# Shaping a minibinder against a DUF2635 protein

The starting design is a helical minibinder of 93 residues, and the prediction cannot place it reliably on its target, a DUF2635 domain-containing protein from Laribacter hongkongensis. Every structure and binding verdict here is computed rather than measured.

Target sequence, possibly one domain of the protein: MKTILVIAAPGRVVPQLDLTRVITDAEAVEVPAHTWYLRHLRSGDLLPAEAGDKPAATQPATKRRKGA

Starting binder: QREKELLKVFFRYAKQALKDIRSTSSSSGRARKIAERALRSLKKRAKEFGNSPYVEKFIRAFEILINNAGSDKKRIIEKLENFLDLLEYLISQ

Structure prediction before any mutation:
Amino acid sequence: MKTILVIAAPGRVVPQLDLTRVITDAEAVEVPAHTWYLRHLRSGDLLPAEAGDKPAATQPATKRRKGA
Amino acid sequence: QREKELLKVFFRYAKQALKDIRSTSSSSGRARKIAERALRSLKKRAKEFGNSPYVEKFIRAFEILINNAGSDKKRIIEKLENFLDLLEYLISQ
């Protein structure tokens, strides 16, 4: 099964399929492209994450788009 | 086997909650209250049945989904549908 990289939307958590772990807005997680995760992408509780983006991007709200 | 029977009970409760939410004309806090009532019922049934770590994680997953939905009726319906799909998958194992 193909994998996708996802992160929870700000302030959200999404249970992983095995229920032992959760996906948070602090850390991107590579998951199978399973219907469970695709539904959360469709609902907006998960967001696509780009390879190379780091969870450290959870810096203070002053980290806004400013032409960088 | 025993946990599968409890999951079937969870399925019926979540399905009833979805039915109740769909039949209300309100689009706000009532849907949330119905979902929260369903969550409380699931917790009670788990205690009466004799909890397992697996069942408790499943209840936590439901709680998380409902919290993500907030009080928006459409989102609550989506999360209940997701929960029902998860239950069907697990019951069929």
């Amino acid at each position: 099964m193909k994998t996708i990289l996802v992160i929870a939307a700000p302030g959200r958590v999404v249970p992983q399929l095995d229920l032992t772990r959760v996906i948070t807005d602090a850390e991107a997680v590579e998951v199978p492209a399973h219907t469970w995760y695709l539904r959360h992408l469709r609902s907006g509780d998960l967001l696509p994450a780009e390879a190379g983006d780091k969870p450290a991007a959870t810096q203070p709200a002053t980290k806004r788009r400013k032409g960088a | 086997q025993r946990e599968k029977e409890l999951l079937k009970v969870f399925f019926r409760y979540a399905k009833q909650a979805l039915k109740d939410i769909r039949s209300t004309s309100s689009s706000s806090g009532r849907a949330r209250k119905i979902a929260e009532r369903a969550l409380r019922s699931l917790k009670k049934r788990a205690k009466e049945f004799g909890n397992s770590p697996y069942v408790e994680k499943f209840i936590r997953a439901f709680e998380i989904l409902i919290n993500n939905a907030g009080s928006d009726k459409k989102r609550i319906i989506e999360k209940l549908e997701n929960f029902l799909d998860l239950l069907e998958y697990l019951i069929s194992q």

Each candidate mutates the incumbent, the best binder so far, and is compared with it.

## Candidate 1

Problem. N82D turns Asn82, in the binder's helix 4, into an acid. With no settled pose, the asparagine has no known partner. Is this likely to harm predicted binding?

Solution. No, it is likely neutral. The binder remains unplaced, and the starting design stays the incumbent.

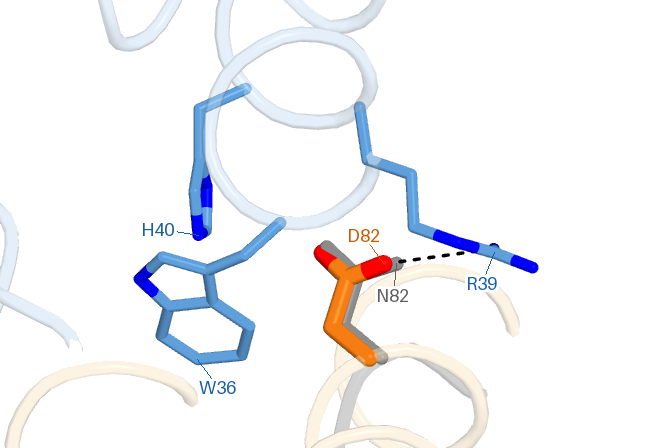
N82D near target Trp36, Arg39 and His40, with the old side chain gray, the new one orange and target residues blue. Only one of the repeated predictions is pictured each time, with dashes for its possible hydrogen bonds; the text goes by what most predictions agree on, which may be fewer bonds.

## Candidate 2

Problem. I64V shortens a side chain in helix 3, while R75Y and N82K remove one positive charge from helix 4 and add another. None of these positions has established contacts. Does predicted binding improve?

Solution. No, it declines, and the candidate is dropped. No reliable pose emerges to explain the loss or single out a mutation.

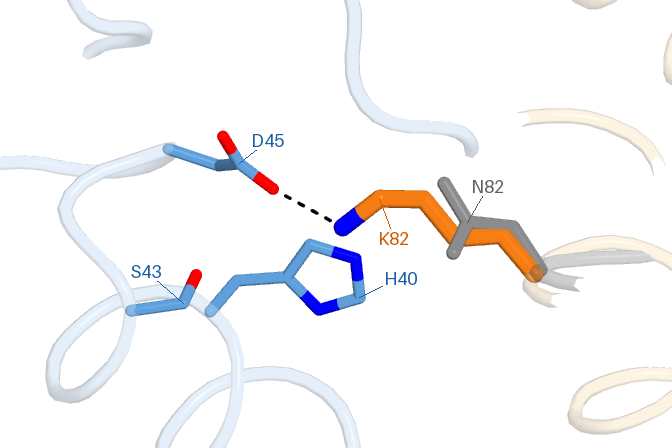
N82K near target His40, Ser43 and Asp45, with the old binder overlaid on the new pose.

## Candidate 3

Problem. N51D puts a negative charge on a binder loop, where Asn51 has no known partner. How does the computed favourability of binding respond?

Solution. It is essentially unaffected. The placement is still uncertain, and Asn51 stays.

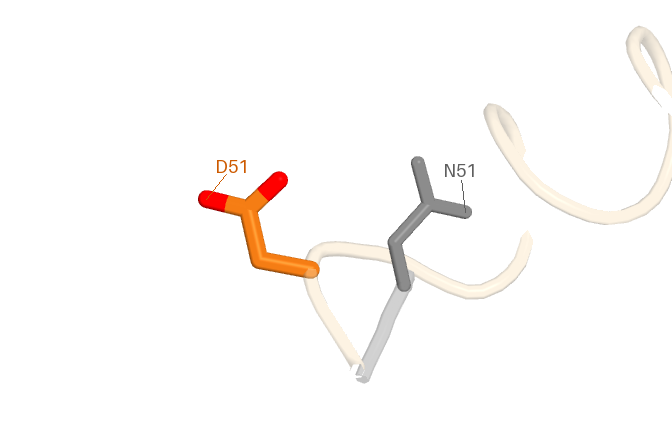
N51D with the old binder overlaid on the new pose and no target residue close enough to draw.

## Candidate 4

Problem. R75H swaps Arg75 in helix 4, whose contacts are unresolved, for a shorter, mostly neutral ring. Would it disrupt modelled binding?

Solution. No, binding looks undisturbed in the prediction. The binder again finds no definite position, and the incumbent stands.

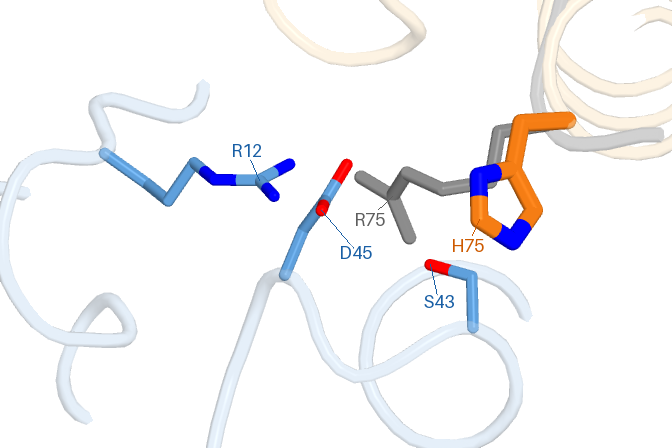
R75H near target Arg12, Ser43 and Asp45.

## Candidate 5

Problem. L65E and N68R add charges to helix 3, and N82Y adds a ring to helix 4. None of the old residues has a dependable contact. Would this binder be expected to hold on more firmly?

Solution. No, less firmly, so it is set aside. Losing a hydrophobic leucine may matter, but without a trustworthy pose the cause stays open.

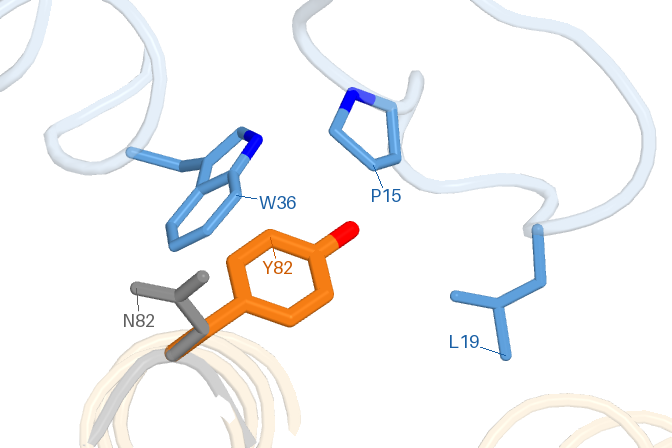
N82Y near target Pro15, Leu19 and Trp36, with the old binder overlaid on the new pose.

## Candidate 6

Problem. D85N neutralizes Asp85 in helix 4, which has no known partner. Is it likely to harm predicted binding?

Solution. No, it is likely neutral. Removing this charge does not settle the pose, and the mutation is not kept.

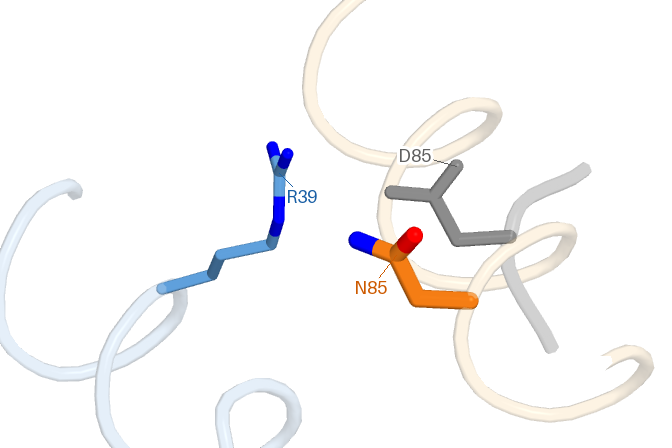
D85N near target Arg39.

## Candidate 7

Problem. R75Q replaces the binder's Arg75, still without defined contacts, with an uncharged amide. Is predicted binding better than the incumbent's?

Solution. No, it is on a par. Like histidine, glutamine leaves the binder unplaced, so Arg75 remains.

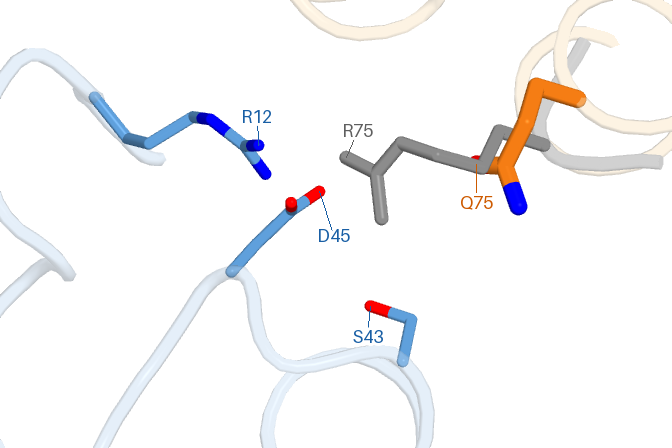
R75Q near target Arg12, Ser43 and Asp45.

## Candidate 8

Problem. K79H trades Lys79 in helix 4, also without defined contacts, for histidine. What happens to the computed favourability of binding?

Solution. It barely moves, and Lys79 stays. With the pose unresolved, this says little about what the position needs.

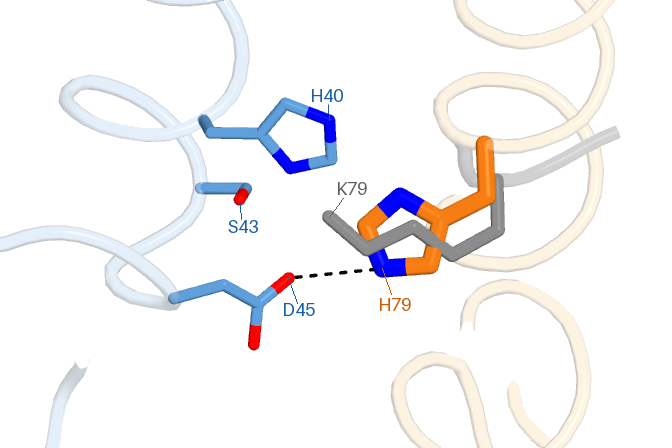
K79H near target His40, Ser43 and Asp45.

## Candidate 9

Problem. L90Y puts tyrosine near the end of helix 4, where Leu90 has no established contact. Would it disrupt modelled binding?

Solution. No, it enhances predicted binding, and this candidate becomes the incumbent. The binder now has a credible pose, with Tyr90 hydrogen bonding to the backbone of Leu17 in a target loop. Tyrosine offers a hydroxyl that leucine lacks, which plausibly anchors this end of the helix.

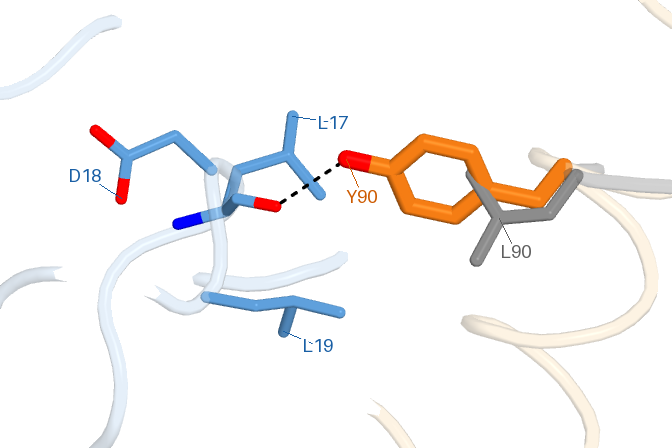
L90Y near target Leu17, Asp18 and Leu19.

## Candidate 10

Problem. N82D is tried again, now alongside Tyr90. The binder's Asn82 hydrogen bonds to Arg39 in a target helix. Would aspartate be expected to give a firmer hold?

Solution. Yes, far firmer, making this the new incumbent. Asp82 forms a salt bridge with target Arg39 and rests against target His40. It keeps roughly asparagine's shape while adding a complementary charge. The same mutation was neutral earlier, which suggests that the charge pays off only once the helix is positioned.

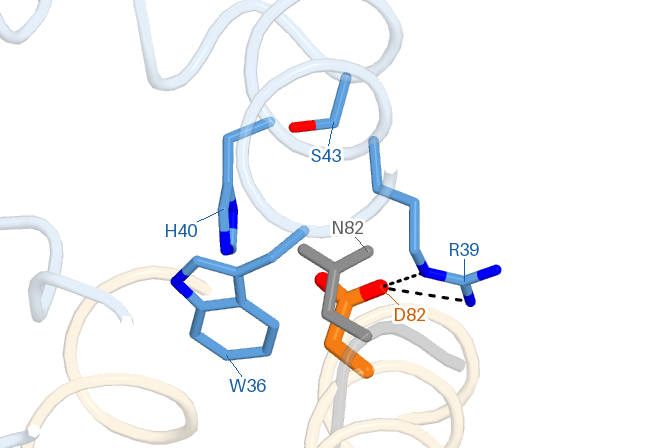
N82D near target Trp36, Arg39, His40 and Ser43.

## Candidate 11

Problem. F58L and R60W alter helix 3, and L86Y alters helix 4. Phe58 touches target Leu19, Arg60 has no lasting contact, and Leu86 lies against target Leu19 and Trp36. Is the set likely to harm predicted binding?

Solution. Yes, it is likely very harmful, and it is discarded. Leu58 still meets target Leu19, and Trp60 reaches target Leu19 and Val22. Tyr86 keeps the old partners and adds packing and a backbone hydrogen bond at target Leu17. However, the binder's Tyr90 loses its packing against Leu19. Crowding around that leucine may outweigh the new contacts, though no single mutation can be blamed.

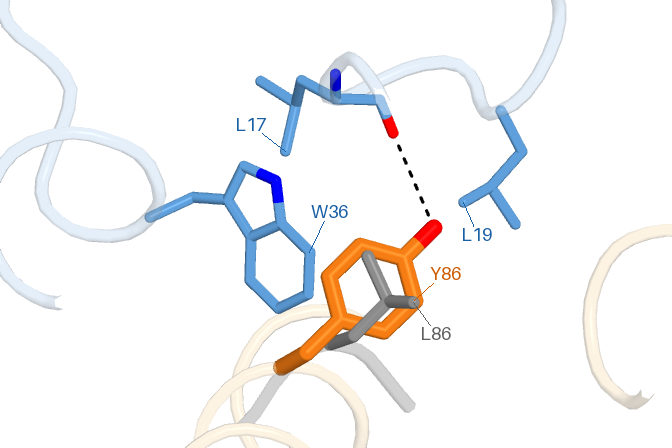
L86Y near target Leu17, Leu19 and Trp36.

## Candidate 12

Problem. K33I in helix 2, K57R in helix 3 and D85F in helix 4 come together. Lys33 makes no lasting contact, Lys57 lies against target Leu19 and Thr20, and Asp85 touches target Arg39. Does predicted binding improve?

Solution. Yes, greatly, and all three pass into the incumbent. Ile33 stays out of the interface, and Arg57 keeps lysine's partners. Phe85 spreads across target His34, Thr35, Trp36 and Arg39, while the binder's Asp82 gains contact with Trp36. A broad ring covering this patch is the most plausible explanation, but D85F is not tested alone.

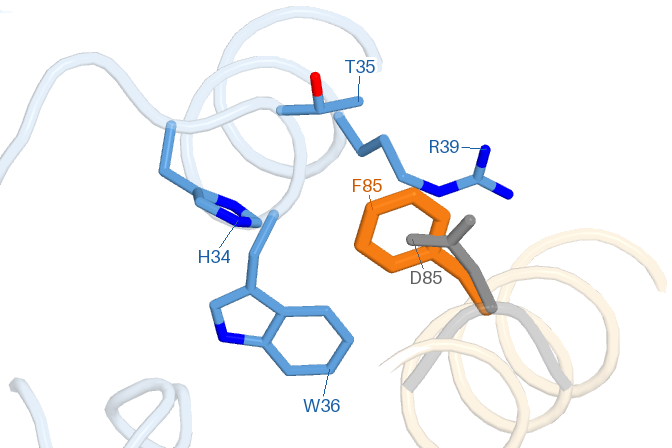
D85F near target His34, Thr35, Trp36 and Arg39.

## Candidate 13

Problem. A61L and N68F enlarge side chains in helix 3, and D82W does so in helix 4. Ala61 touches target Pro15. Asn68 rests on target Arg12 and hydrogen bonds to the backbone of target Val13. Asp82 pairs with target Arg39 and contacts Trp36 and His40. How does the computed favourability of binding change?

Solution. It falls steeply, and the incumbent stands. Leu61 still touches Pro15, Phe68 only packs against Val13, and Trp82 lies among target Val14, Pro15, Trp36, His40 and Asp45. Asn68's hydrogen bond and Asp82's salt bridge are gone.

The pose also shifts. Binder Arg57 gains a hydrogen bond to the backbone of target Asp18, and binder Leu86 reaches Pro15, but binder Ile64 and Leu65 lose hydrophobic contacts. Added bulk and lost polar pairings probably both contribute, although their effects cannot be separated.

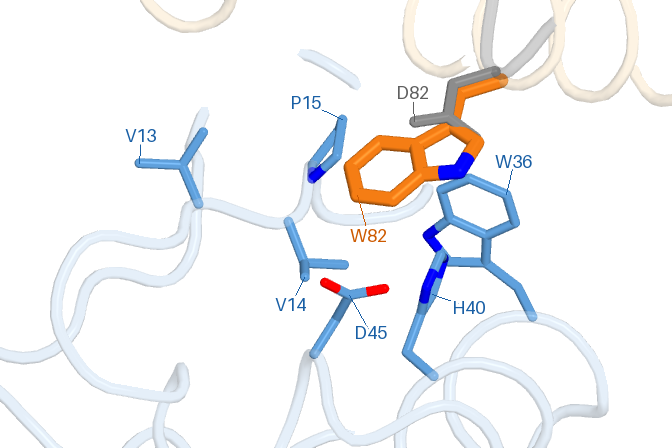
D82W near target Val13, Val14, Pro15, Trp36, His40 and Asp45, with the old binder overlaid on the new pose.

## Candidate 14

Problem. D82E keeps the charge but lengthens the side chain by one carbon. The binder's Asp82 bridges to target Arg39 and sits against Trp36 and His40. Would this disrupt modelled binding?

Solution. Yes, severely, so Asp82 stays. Glu82 still touches Trp36 and His40, but it loses the salt bridge and comes close to the target's negatively charged Asp45. The extra reach apparently exchanges attraction for repulsion, so length seems to matter along with charge.

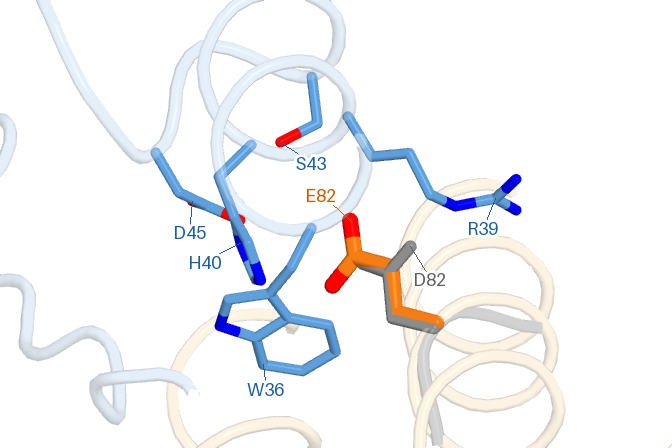
D82E near target Trp36, Arg39, His40, Ser43 and Asp45.

## Candidate 15

Problem. E78T shortens and neutralizes Glu78 in helix 4, which leans on target Ser43. Would the binder be expected to grip more firmly?

Solution. No, about as firmly as before, and Glu78 is retained. Thr78 only grazes Ser43, suggesting that this contact contributes little.

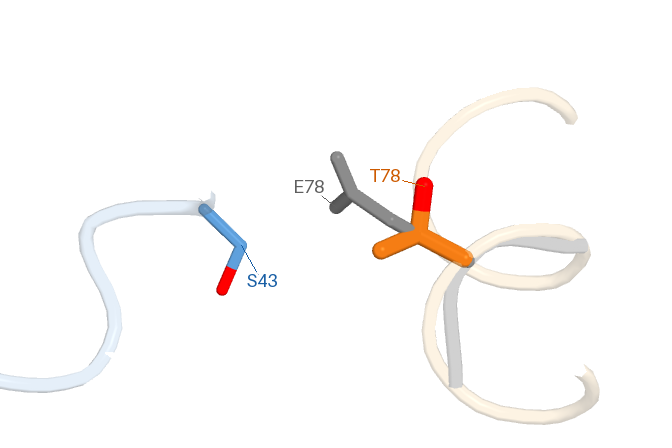
E78T near target Ser43.

## Candidate 16

Problem. K8R exchanges one positive residue for another in helix 1, where Lys8 has no persistent target contact. Is it likely to harm predicted binding?

Solution. No, it is likely neutral, and it is not adopted. Arg8 also stays clear of the target, which probably explains the indifference.

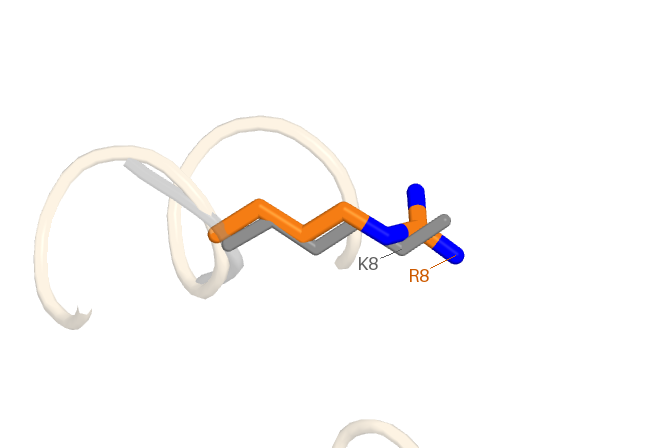
K8R, with no target residue close enough to draw.

## Candidate 17

Problem. L65F puts a ring in helix 3, where Leu65 nestles against target Pro15 and Trp36. Does predicted binding improve on the incumbent's?

Solution. No, it declines, and Leu65 stays. Phe65 keeps both partners and adds target His40, but binder Ala61 loses Pro15 and binder Asp82 loses Trp36. The larger ring seems to gain its contact by displacing its neighbours.

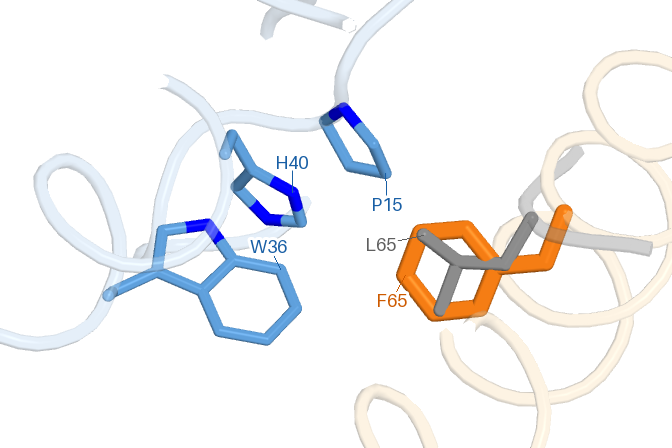
L65F near target Pro15, Trp36 and His40.

## Candidate 18

Problem. T24L makes a binder loop more hydrophobic at Thr24, which does not regularly touch the target. How is the computed favourability of binding affected?

Solution. It is about the same, and the incumbent holds. Leu24 has no regular contact either, so its hydrophobic surface presumably goes unused.

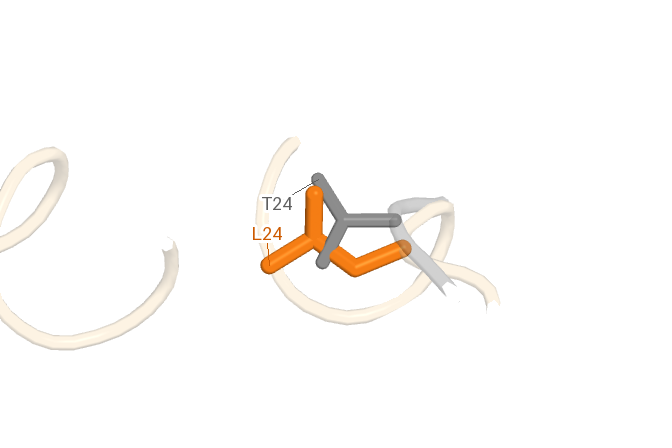
T24L, with no target residue close enough to draw.

## The resulting design

The best design is candidate 12, carrying K33I, K57R, N82D, D85F and L90Y. It has a confidently modelled interface and is predicted to bind far better than the start.

Final binder: QREKELLKVFFRYAKQALKDIRSTSSSSGRARIIAERALRSLKKRAKEFGNSPYVERFIRAFEILINNAGSDKKRIIEKLEDFLFLLEYYISQ

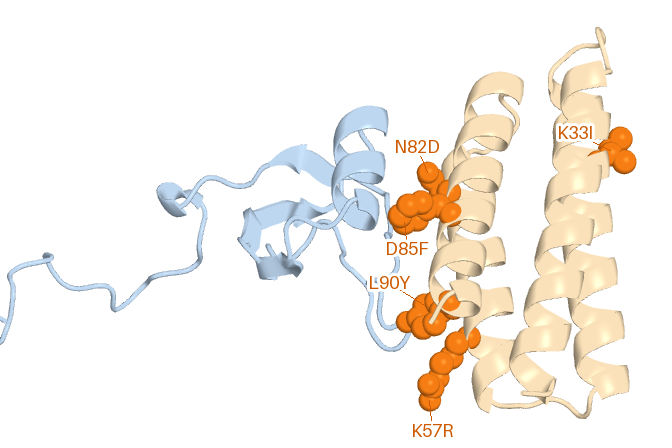
The whole final complex, with the target pale blue, the binder pale orange and side chains that differ from the start as orange spheres.

## What the target wants

The predictions favor an interface carried by binder helices 3 and 4. The clearest preferences are tyrosine at 90, hydrogen bonding to the backbone of target Leu17, and aspartate at 82, whose short reach suits target Arg39. Phenylalanine at 85 appears to suit the target surface of His34, Thr35, Trp36 and Arg39, though its evidence comes from combined mutations.

Around these, the favored design packs Ala61, Ile64, Leu65 and Leu86 against the hydrophobic patch of target Val13, Pro15, Leu19 and Trp36. Binder Arg57 and Phe58 also cover Leu19, Tyr89 meets target Leu17 and His34, and Asn68 hydrogen bonds to the Val13 backbone. Binder Arg75 and Lys79 form salt bridges with target Asp45, although Arg75 also lies near the like charge of target Arg12. Both were varied only before a pose emerged, so their importance is uncertain.

The predictions disfavor a longer acid at 82, phenylalanine at 65, and sets of bulky mutations in the packed centre, even when these add contacts. The mutations tried at binder positions 8, 24 and 78 make little predicted difference.